The surface this nanobody covered was mostly helical: a stretch rich in tyrosine and leucine, an adjoining loop with a proline and a phenylalanine, and a hydrophobic patch near the C terminus. It belonged to a DDE domain-containing protein from Nitrososphaerota. Every structure and binding outcome here was predicted by computer, not measured.

The target: MALFERERTSAEVVMYALYLYFLGLSFRNTSKALEPFDEKRSYVAVWKWVQKFNPKRVYCCKRVPAFLIDETMIQIGSSNEAWLWIAVEPIHRQILGVHISRHRNMIVAESFLRSLIKNYGKHTVYTDGGSWYHEACVSLGLKHRLHSSYEKSIVERAIEYFKDRTETFDDYYPCMRSGWLLCNLLHVYKWLSLFVFMHNNIVRSNTKFSDLKRWMQLS

The starting nanobody: QVQLVESGGGMVQPGGSLRLSCAASGFTLNNNPMSWVRRAPGKGPEWVSTIAPRRGKTSYADSVKGRFTISRDNAKNTLYLQMNSLKPEDTALYYCATIERRDGRWFPHWGQGTQVTVSS

Predicted structure:
Amino acid sequence: MALFERERTSAEVVMYALYLYFLGLSFRNTSKALEPFDEKRSYVAVWKWVQKFNPKRVYCCKRVPAFLIDETMIQIGSSNEAWLWIAVEPIHRQILGVHISRHRNMIVAESFLRSLIKNYGKHTVYTDGGSWYHEACVSLGLKHRLHSSYEKSIVERAIEYFKDRTETFDDYYPCMRSGWLLCNLLHVYKWLSLFVFMHNNIVRSNTKFSDLKRWMQLS
Amino acid sequence: QVQLVESGGGMVQPGGSLRLSCAASGFTLNNNPMSWVRRAPGKGPEWVSTIAPRRGKTSYADSVKGRFTISRDNAKNTLYLQMNSLKPEDTALYYCATIERRDGRWFPHWGQGTQVTVSS
């Protein structure tokens, strides 16, 4: 039934459902909001769309001038902690990618950077520090610089945005944890990827001309 | 340039009625789903009602069903919410929301909202 229903729902209905959900509605209220389009959709269907959608790219922009990268720890449910890695471009403040991991180390940083190169090519990487960012960048043939205060504020706003939205993560959603089972980080990753996709569609046009000029002066 | 402008809010006594309007410019309401969402002081957003594009099937939150009616006037490109039998718990900032597809991209839109206050 779920596979059958997901194949029949138009992209417009799915996108609207995800918009309402990421606006802050519960799965149940999002399900009710969709009643005008089709017969009843359960709130389970909305959750399955979050997991199934899995956008191949969270950012479709032609130009990527730089990678602003940082990581933060997020709490998932009662006892799970994970590291959220975020890359932002400085001009339009688009989120270029996310990664979630149990560990914070050079291997993860390199893996994250490699995925960014695959999608966007090589660009200068700005971080707050860490010798392993520098080593990962050297290994991948990337230029590495430290954040200016301006660049750090861009990444910090993105991090705050993620922390605010992920604060409601519990042992059940999006983790699908049951009892003593460890959180399924793939489910969390798919949730985050879709959240980033929706974010990029919301903030795409909000970059001010003055922010572009300021960034150009720093590079 | 896309705008959604809500109007028609105000103070009303319990049991009274108000009609909210959401005037759209820069896109066609009829081709997009439209929702009313409200935010009471100290609470998160609460869905009120949705109208589907074109054929205009509707749905309502349980708390407003039978009292509120969502409608659309395509000639005026305006969305309405008729609110009857108002209760103190309906006090909130009401705004309309949509997501527009344009140039292969998705654009969410919402207005600044209109305040509804129901008190004796």

Numbering runs sequentially along each chain, not by an antibody scheme, and every mutation was in the binder. At the outset, the binder's Pro33 and Ser35 in CDR1 met target Tyr16, while CDR2 lay over target Pro36 and Phe37. CDR3 reached target Met15, Tyr19 and Ile202, and framework Asp62 formed a salt bridge with target Lys32. Each mutant was built on the best design so far, the incumbent, and compared with it.

## Mutant 1

Pro33→Tyr + Ser35→Tyr + Thr50→Trp was predicted to weaken binding greatly. The original small side chains had fitted against target Tyr16, Pro36 and Phe37. With aromatics in their place, no reliable complex emerged, probably for lack of room.

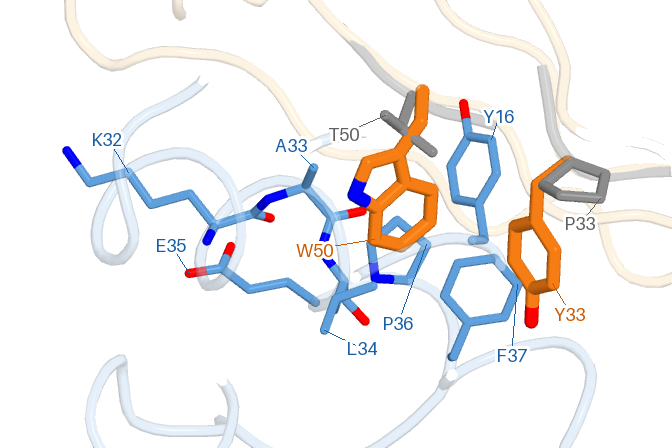
Thr50→Trp and Pro33→Tyr overlaid on the earlier pose near target Tyr16, Pro36 and Phe37, with old side chains gray, new ones orange and target residues blue. These views use one predicted model apiece and draw its polar contacts as dashes; only those that persist from model to model count as bonds in the text.

## Mutant 2

With Ala52→Val + Ser59→Tyr + Arg105→Tyr, predicted affinity fell steeply. Binder Ala52 and Ser59 had rested on target Pro36, and Arg105 had sat near the like-charged target Arg204. The mutant could not be placed with confidence. Crowding in CDR2 may have outweighed any relief from repulsion.

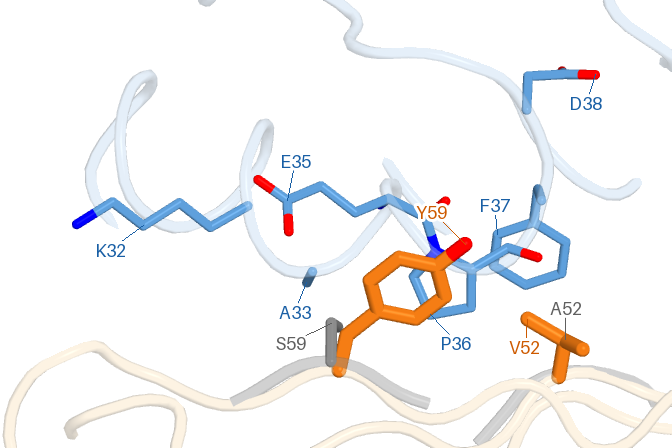
Ser59→Tyr and Ala52→Val overlaid on the earlier pose beside target Lys32, Pro36 and Phe37.

## Mutant 3

Arg54→Glu was favored by the calculation and was carried forward. This CDR2 arginine had only grazed target Glu12, and the glutamate made no lasting contact, so the contacts did not explain the gain.

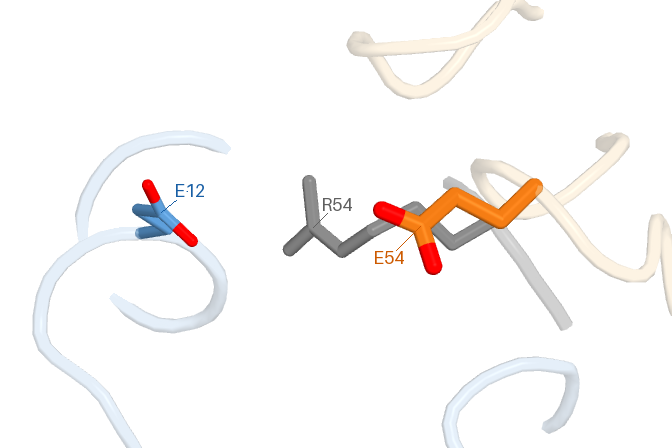
Arg54→Glu with target Glu12.

## Mutant 4

Ala97→Tyr + Phe107→Tyr was predicted to strengthen binding, and both CDR3 mutations were kept. Where the alanine had scarcely reached the target, Tyr97 lay against target Tyr16, Leu20 and Leu23 and hydrogen-bonded to the Tyr16 backbone. Tyrosine suits such a site, since its ring can fill hydrophobic space while its hydroxyl finds a polar partner.

Binder Tyr107 settled on target Asn201 and Ser205, where phenylalanine had found no steady hold. Binder Thr50 also gained a hydrogen bond to the backbone of target Ala33. The credit could not be divided between the two tyrosines.

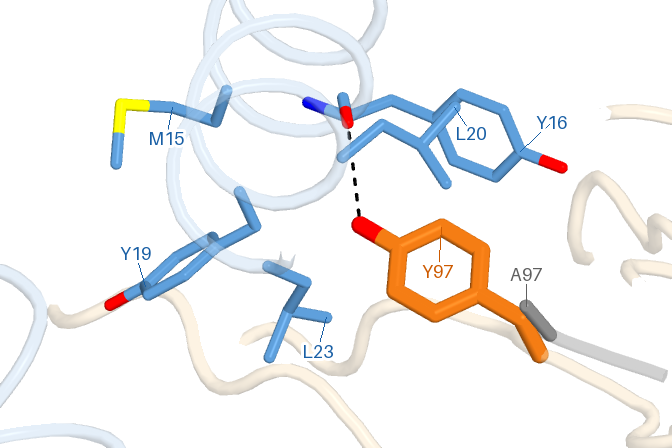
Ala97→Tyr among target Tyr16, Tyr19, Leu20 and Leu23.

## Mutant 5

The calculation strongly disfavored Thr50→Phe + Pro108→Tyr. Phenylalanine could not supply the threonine's hydrogen bond to target Ala33, and tyrosine replaced a compact ring seated on target Tyr19 and Ile202. Either change might explain why no dependable pose was found.

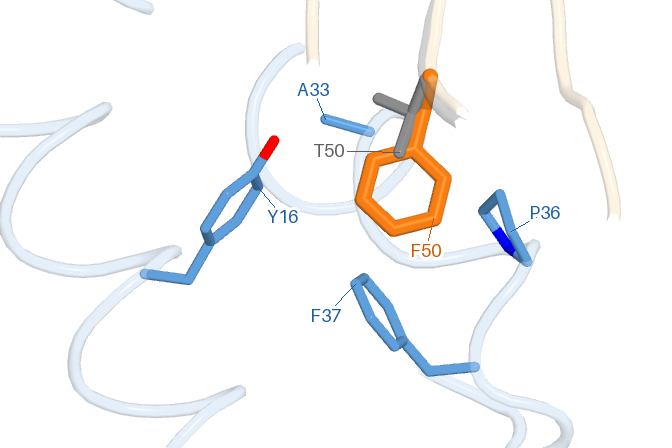
Thr50→Phe overlaid on the earlier pose near target Tyr16, Ala33, Pro36 and Phe37.

## Mutant 6

Pro53→Ala + Tyr97→Lys was predicted to be very harmful. Binder position 53 lost touch with target Phe37, the lysine merely brushed the site that tyrosine had filled, and the nanobody shifted. A charged, flexible chain was probably a poor match for the target's leucines.

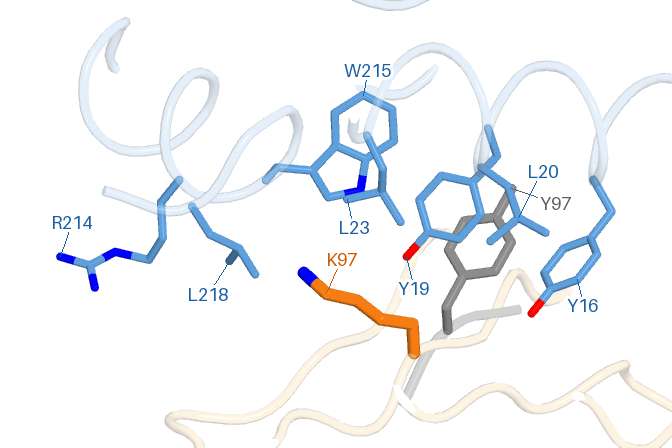
Tyr97→Lys near target Tyr16, Tyr19, Leu20 and Leu23.

## Mutant 7

Pro33→Tyr + Ile99→Leu + Trp106→Tyr sharply lowered predicted affinity. Binder Ile99 and Trp106 had covered target Glu12 and Met15, while Pro33 lay against target Tyr16 and Phe37. The model found no convincing arrangement, as in the earlier mutant carrying Tyr33, although neither case isolated that mutation.

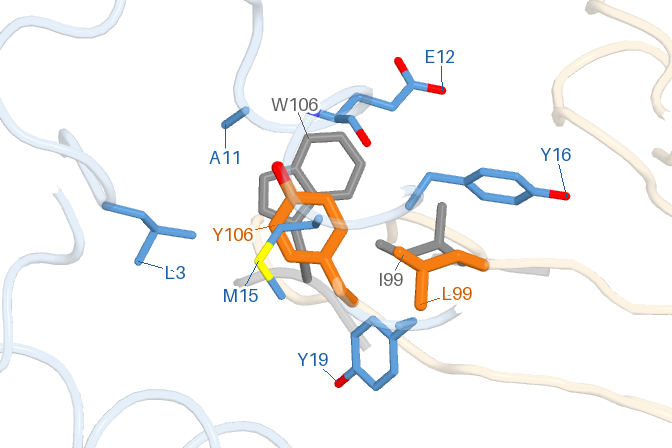
Trp106→Tyr and Ile99→Leu near target Glu12, Met15, Tyr16 and Tyr19.

## Mutant 8

Ser59→Arg was predicted to weaken binding. The arginine kept contact with target Pro36 and added a salt bridge to target Glu35, while binder Lys57 let go of target Asp38. A surface salt bridge may not repay the cost of desolvating and ordering a long side chain.

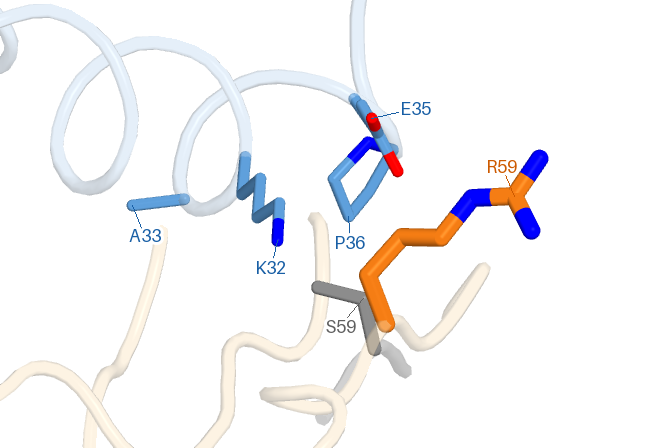
Ser59→Arg beside target Glu35 and Pro36.

## Mutant 9

Asn31→Gly + Thr50→Val was heavily disfavored by the calculation. Binder position 31 had no stable contact before or after. Valine, similar in shape to threonine, nestled against target Tyr16, Pro36 and Phe37 but lost the hydrogen bond to target Ala33. The backbone bond between binder Ser35 and target Tyr16 went too. The missing hydroxyl was a plausible cause, though glycine could also have loosened CDR1.

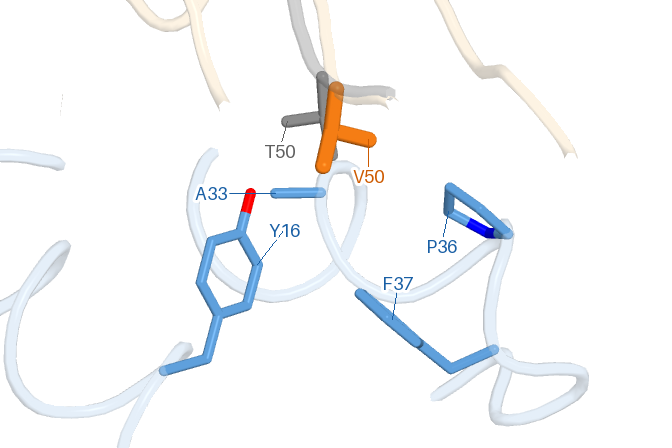
Thr50→Val among target Tyr16, Ala33, Pro36 and Phe37.

## Mutant 10

For Ala52→Ile + Arg105→Gln + Pro108→Leu, predicted affinity dropped a long way. Larger side chains replaced the alanine on target Pro36 and the proline on target Tyr19 and Ile202. Crowding or a less rigid CDR3 was possible, but there was no trustworthy pose to inspect.

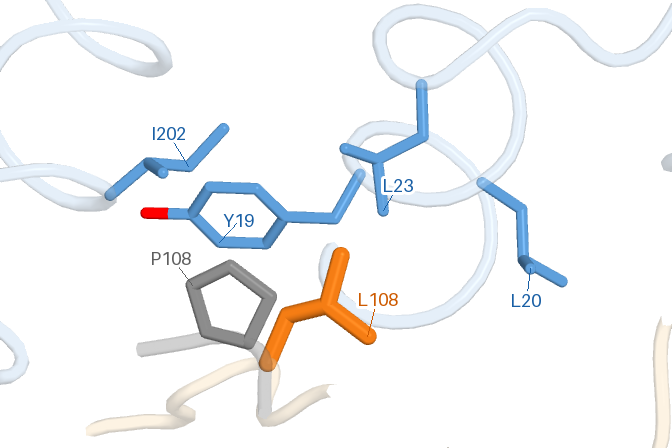
Pro108→Leu overlaid on the earlier pose near target Tyr19, Leu23 and Ile202.

## Mutant 11

Arg105→Asn + Pro108→Ala was predicted to weaken binding severely. The asparagine removed the like charge near target Arg204 without finding a partner, and the alanine reached target Tyr19 but no longer Ile202. Binder Ser35, Thr50 and Tyr97 lost hydrogen bonds as well, suggesting that the proline had helped to seat the wider interface.

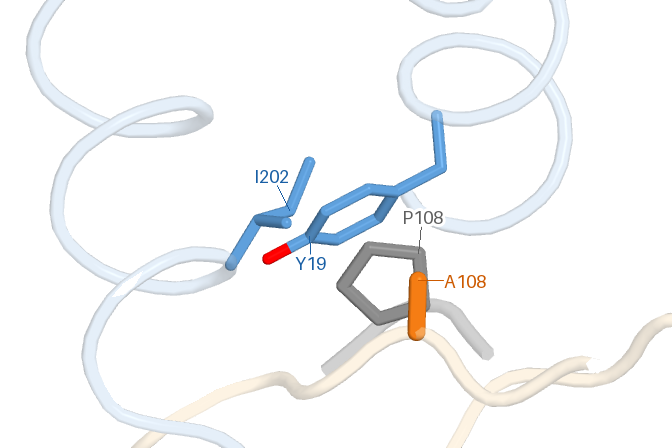
Pro108→Ala with target Tyr19 and Ile202.

## Mutant 12

With Leu29→Val + Glu100→His + Arg105→Gln, predicted affinity rose, and this mutant became the incumbent. Binder positions 29 and 100 made no persistent contact in either form. Neutral Gln105 lightly touched target Phe197 and Asn201, and framework Arg39 gained a hydrogen bond to the backbone of target Met216.

Easing repulsion from target Arg204 may have helped, but no mutant isolated that effect. Earlier replacements of binder Arg105, glutamine included, had fared badly when combined with mutations at packed positions.

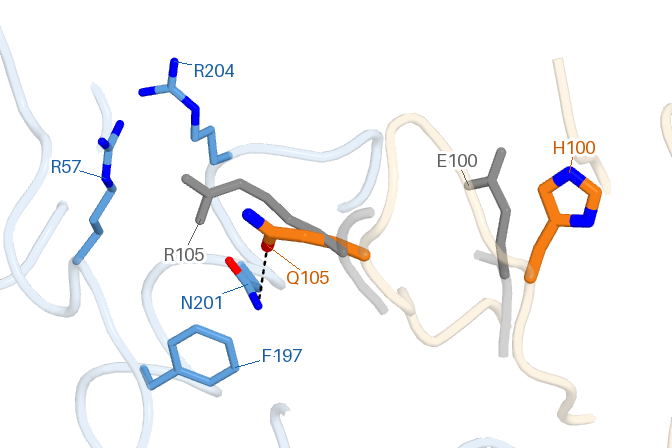
Arg105→Gln and Glu100→His with target Phe197, Asn201 and Arg204.

## Mutant 13

Thr50→Trp + Gln105→Lys + Tyr107→Asn was predicted to be highly harmful. It put bulk where threonine had bonded to target Ala33, restored a positive charge at binder position 105, and removed the ring lying on target Asn201 and Ser205. No credible binding mode remained, and any of these could have contributed.

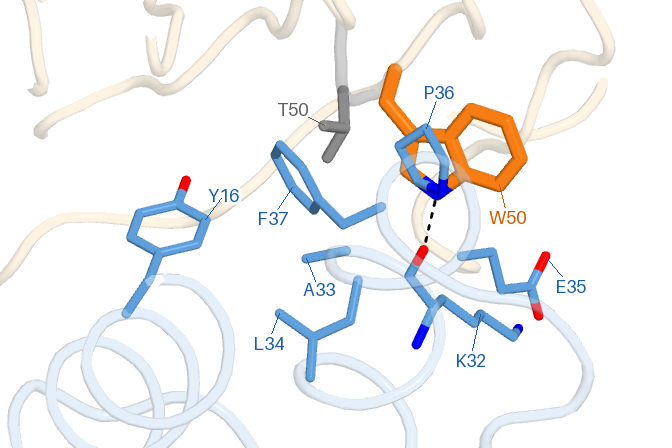
Thr50→Trp near target Tyr16, Ala33, Pro36 and Phe37.

## Mutant 14

Ile99→Leu + Arg101→Lys + Pro108→Phe brought a large fall in predicted affinity. The leucine traded target Glu12 for Tyr19, the phenylalanine kept the proline's partners, and binder position 101 stayed disengaged. Farther away, framework Arg39 lost its hold on target Met216. Touching much the same residues apparently did not preserve the overall fit.

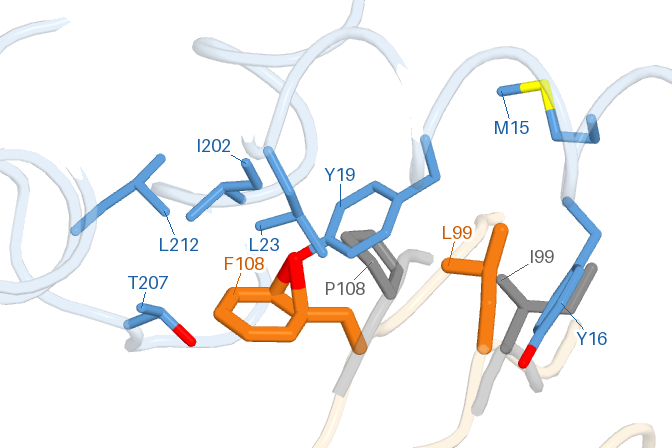
Pro108→Phe and Ile99→Leu near target Met15, Tyr16, Tyr19 and Ile202.

## Mutant 15

Pro33→Glu alone was strongly disfavored by the calculation. The proline had been tucked against target Tyr16 and Phe37, and with glutamate the nanobody's placement became uncertain. Together with the Tyr33 mutants, this suggested that the site needed something both compact and nonpolar.

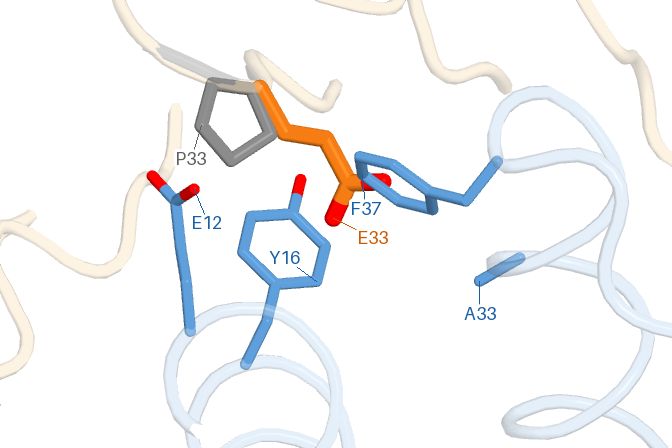
Pro33→Glu overlaid on the earlier pose near target Glu12, Tyr16 and Phe37.

## Mutant 16

Ala52→Asn + Arg102→Leu + Pro108→Ile was predicted to weaken binding markedly. Binder Arg102 had only skimmed target Ser205, whereas Ala52 had rested on target Pro36 and Phe37, and Pro108 on target Tyr19 and Ile202. Those packed positions were the likelier culprits, though no reliable structure was available to check.

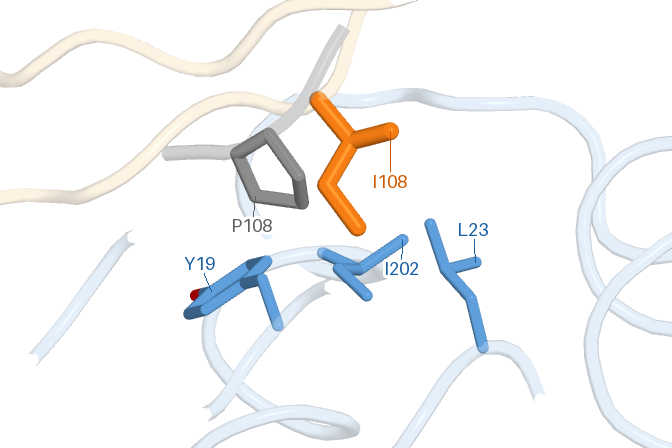
Pro108→Ile near target Tyr19, Leu23 and Ile202.

## Mutant 17

After Ile99→Ala, predicted affinity fell. The alanine still met target Tyr16 but could not reach Glu12 or Met15, and the framework contacts near the target's C terminus rearranged. Here a smaller side chain probably left useful surface uncovered.

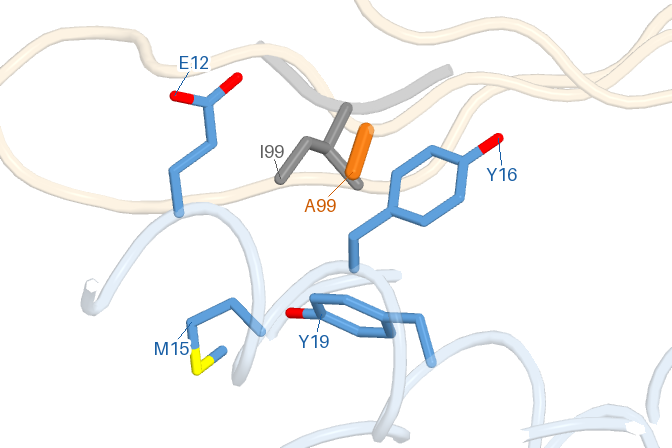
Ile99→Ala with target Glu12, Met15 and Tyr16.

## Mutant 18

Ser59→Asn was disfavored by the calculation. The asparagine stayed on target Pro36 and added hydrogen bonds to target Glu35 and the Lys32 backbone, so the contacts did not account for the loss. As with arginine here, extra polar bonds did not make a better design.

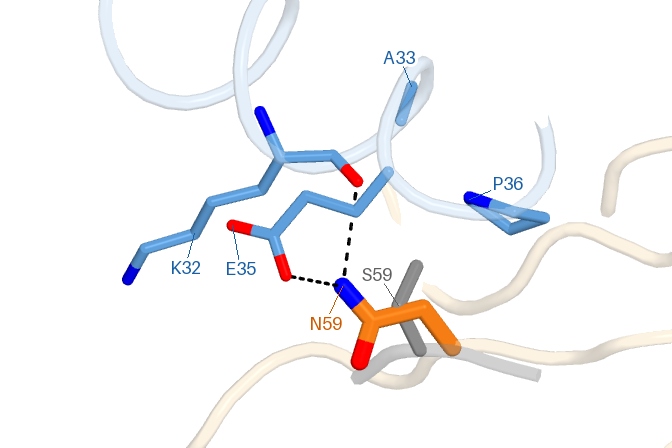
Ser59→Asn beside target Lys32, Glu35 and Pro36.

## The resulting design

The best design overall was mutant 12, which carried Leu29→Val + Arg54→Glu + Ala97→Tyr + Glu100→His + Arg105→Gln + Phe107→Tyr. It was predicted to bind far better than the starting nanobody, with moderate confidence in the modelled interface.

Its sequence: QVQLVESGGGMVQPGGSLRLSCAASGFTVNNNPMSWVRRAPGKGPEWVSTIAPERGKTSYADSVKGRFTISRDNAKNTLYLQMNSLKPEDTALYYCYTIHRRDGQWYPHWGQGTQVTVSS

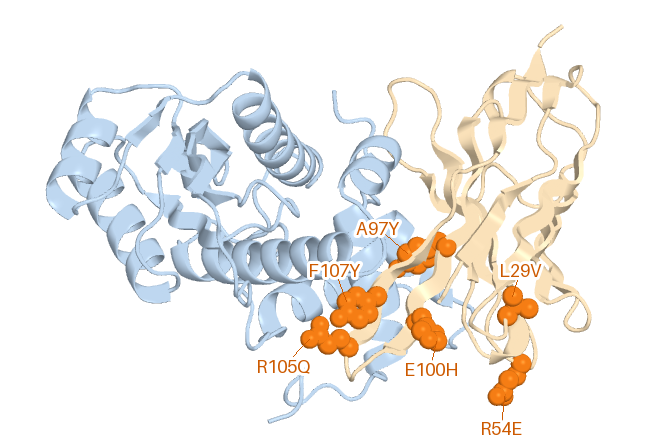
The whole final complex, with the target pale blue, the binder pale orange and side chains that differ from the start as orange spheres.

## What this target wants

The predictions favored a close fit around target Tyr16, Pro36 and Phe37, made by compact binder residues: Pro33, Ser35, Ala52, Ser59, and Thr50 with its hydroxyl. In CDR3 they favored more substance, with Tyr97 against target Leu20 and Leu23, Ile99 and Trp106 over target Met15, and Tyr107 on target Asn201. Every mutant that replaced binder Pro108, which rested on target Tyr19 and Ile202, did far worse, although each carried other mutations. The best design also had a neutral residue at 105, and its framework Val37, Arg39, Tyr95 and Trp110 gathered around target Trp215.

The calculations argued against bulk at the compact positions, charge at binder positions 33 and probably 97, trimming Ile99, and lengthening Ser59 merely to add polar bonds.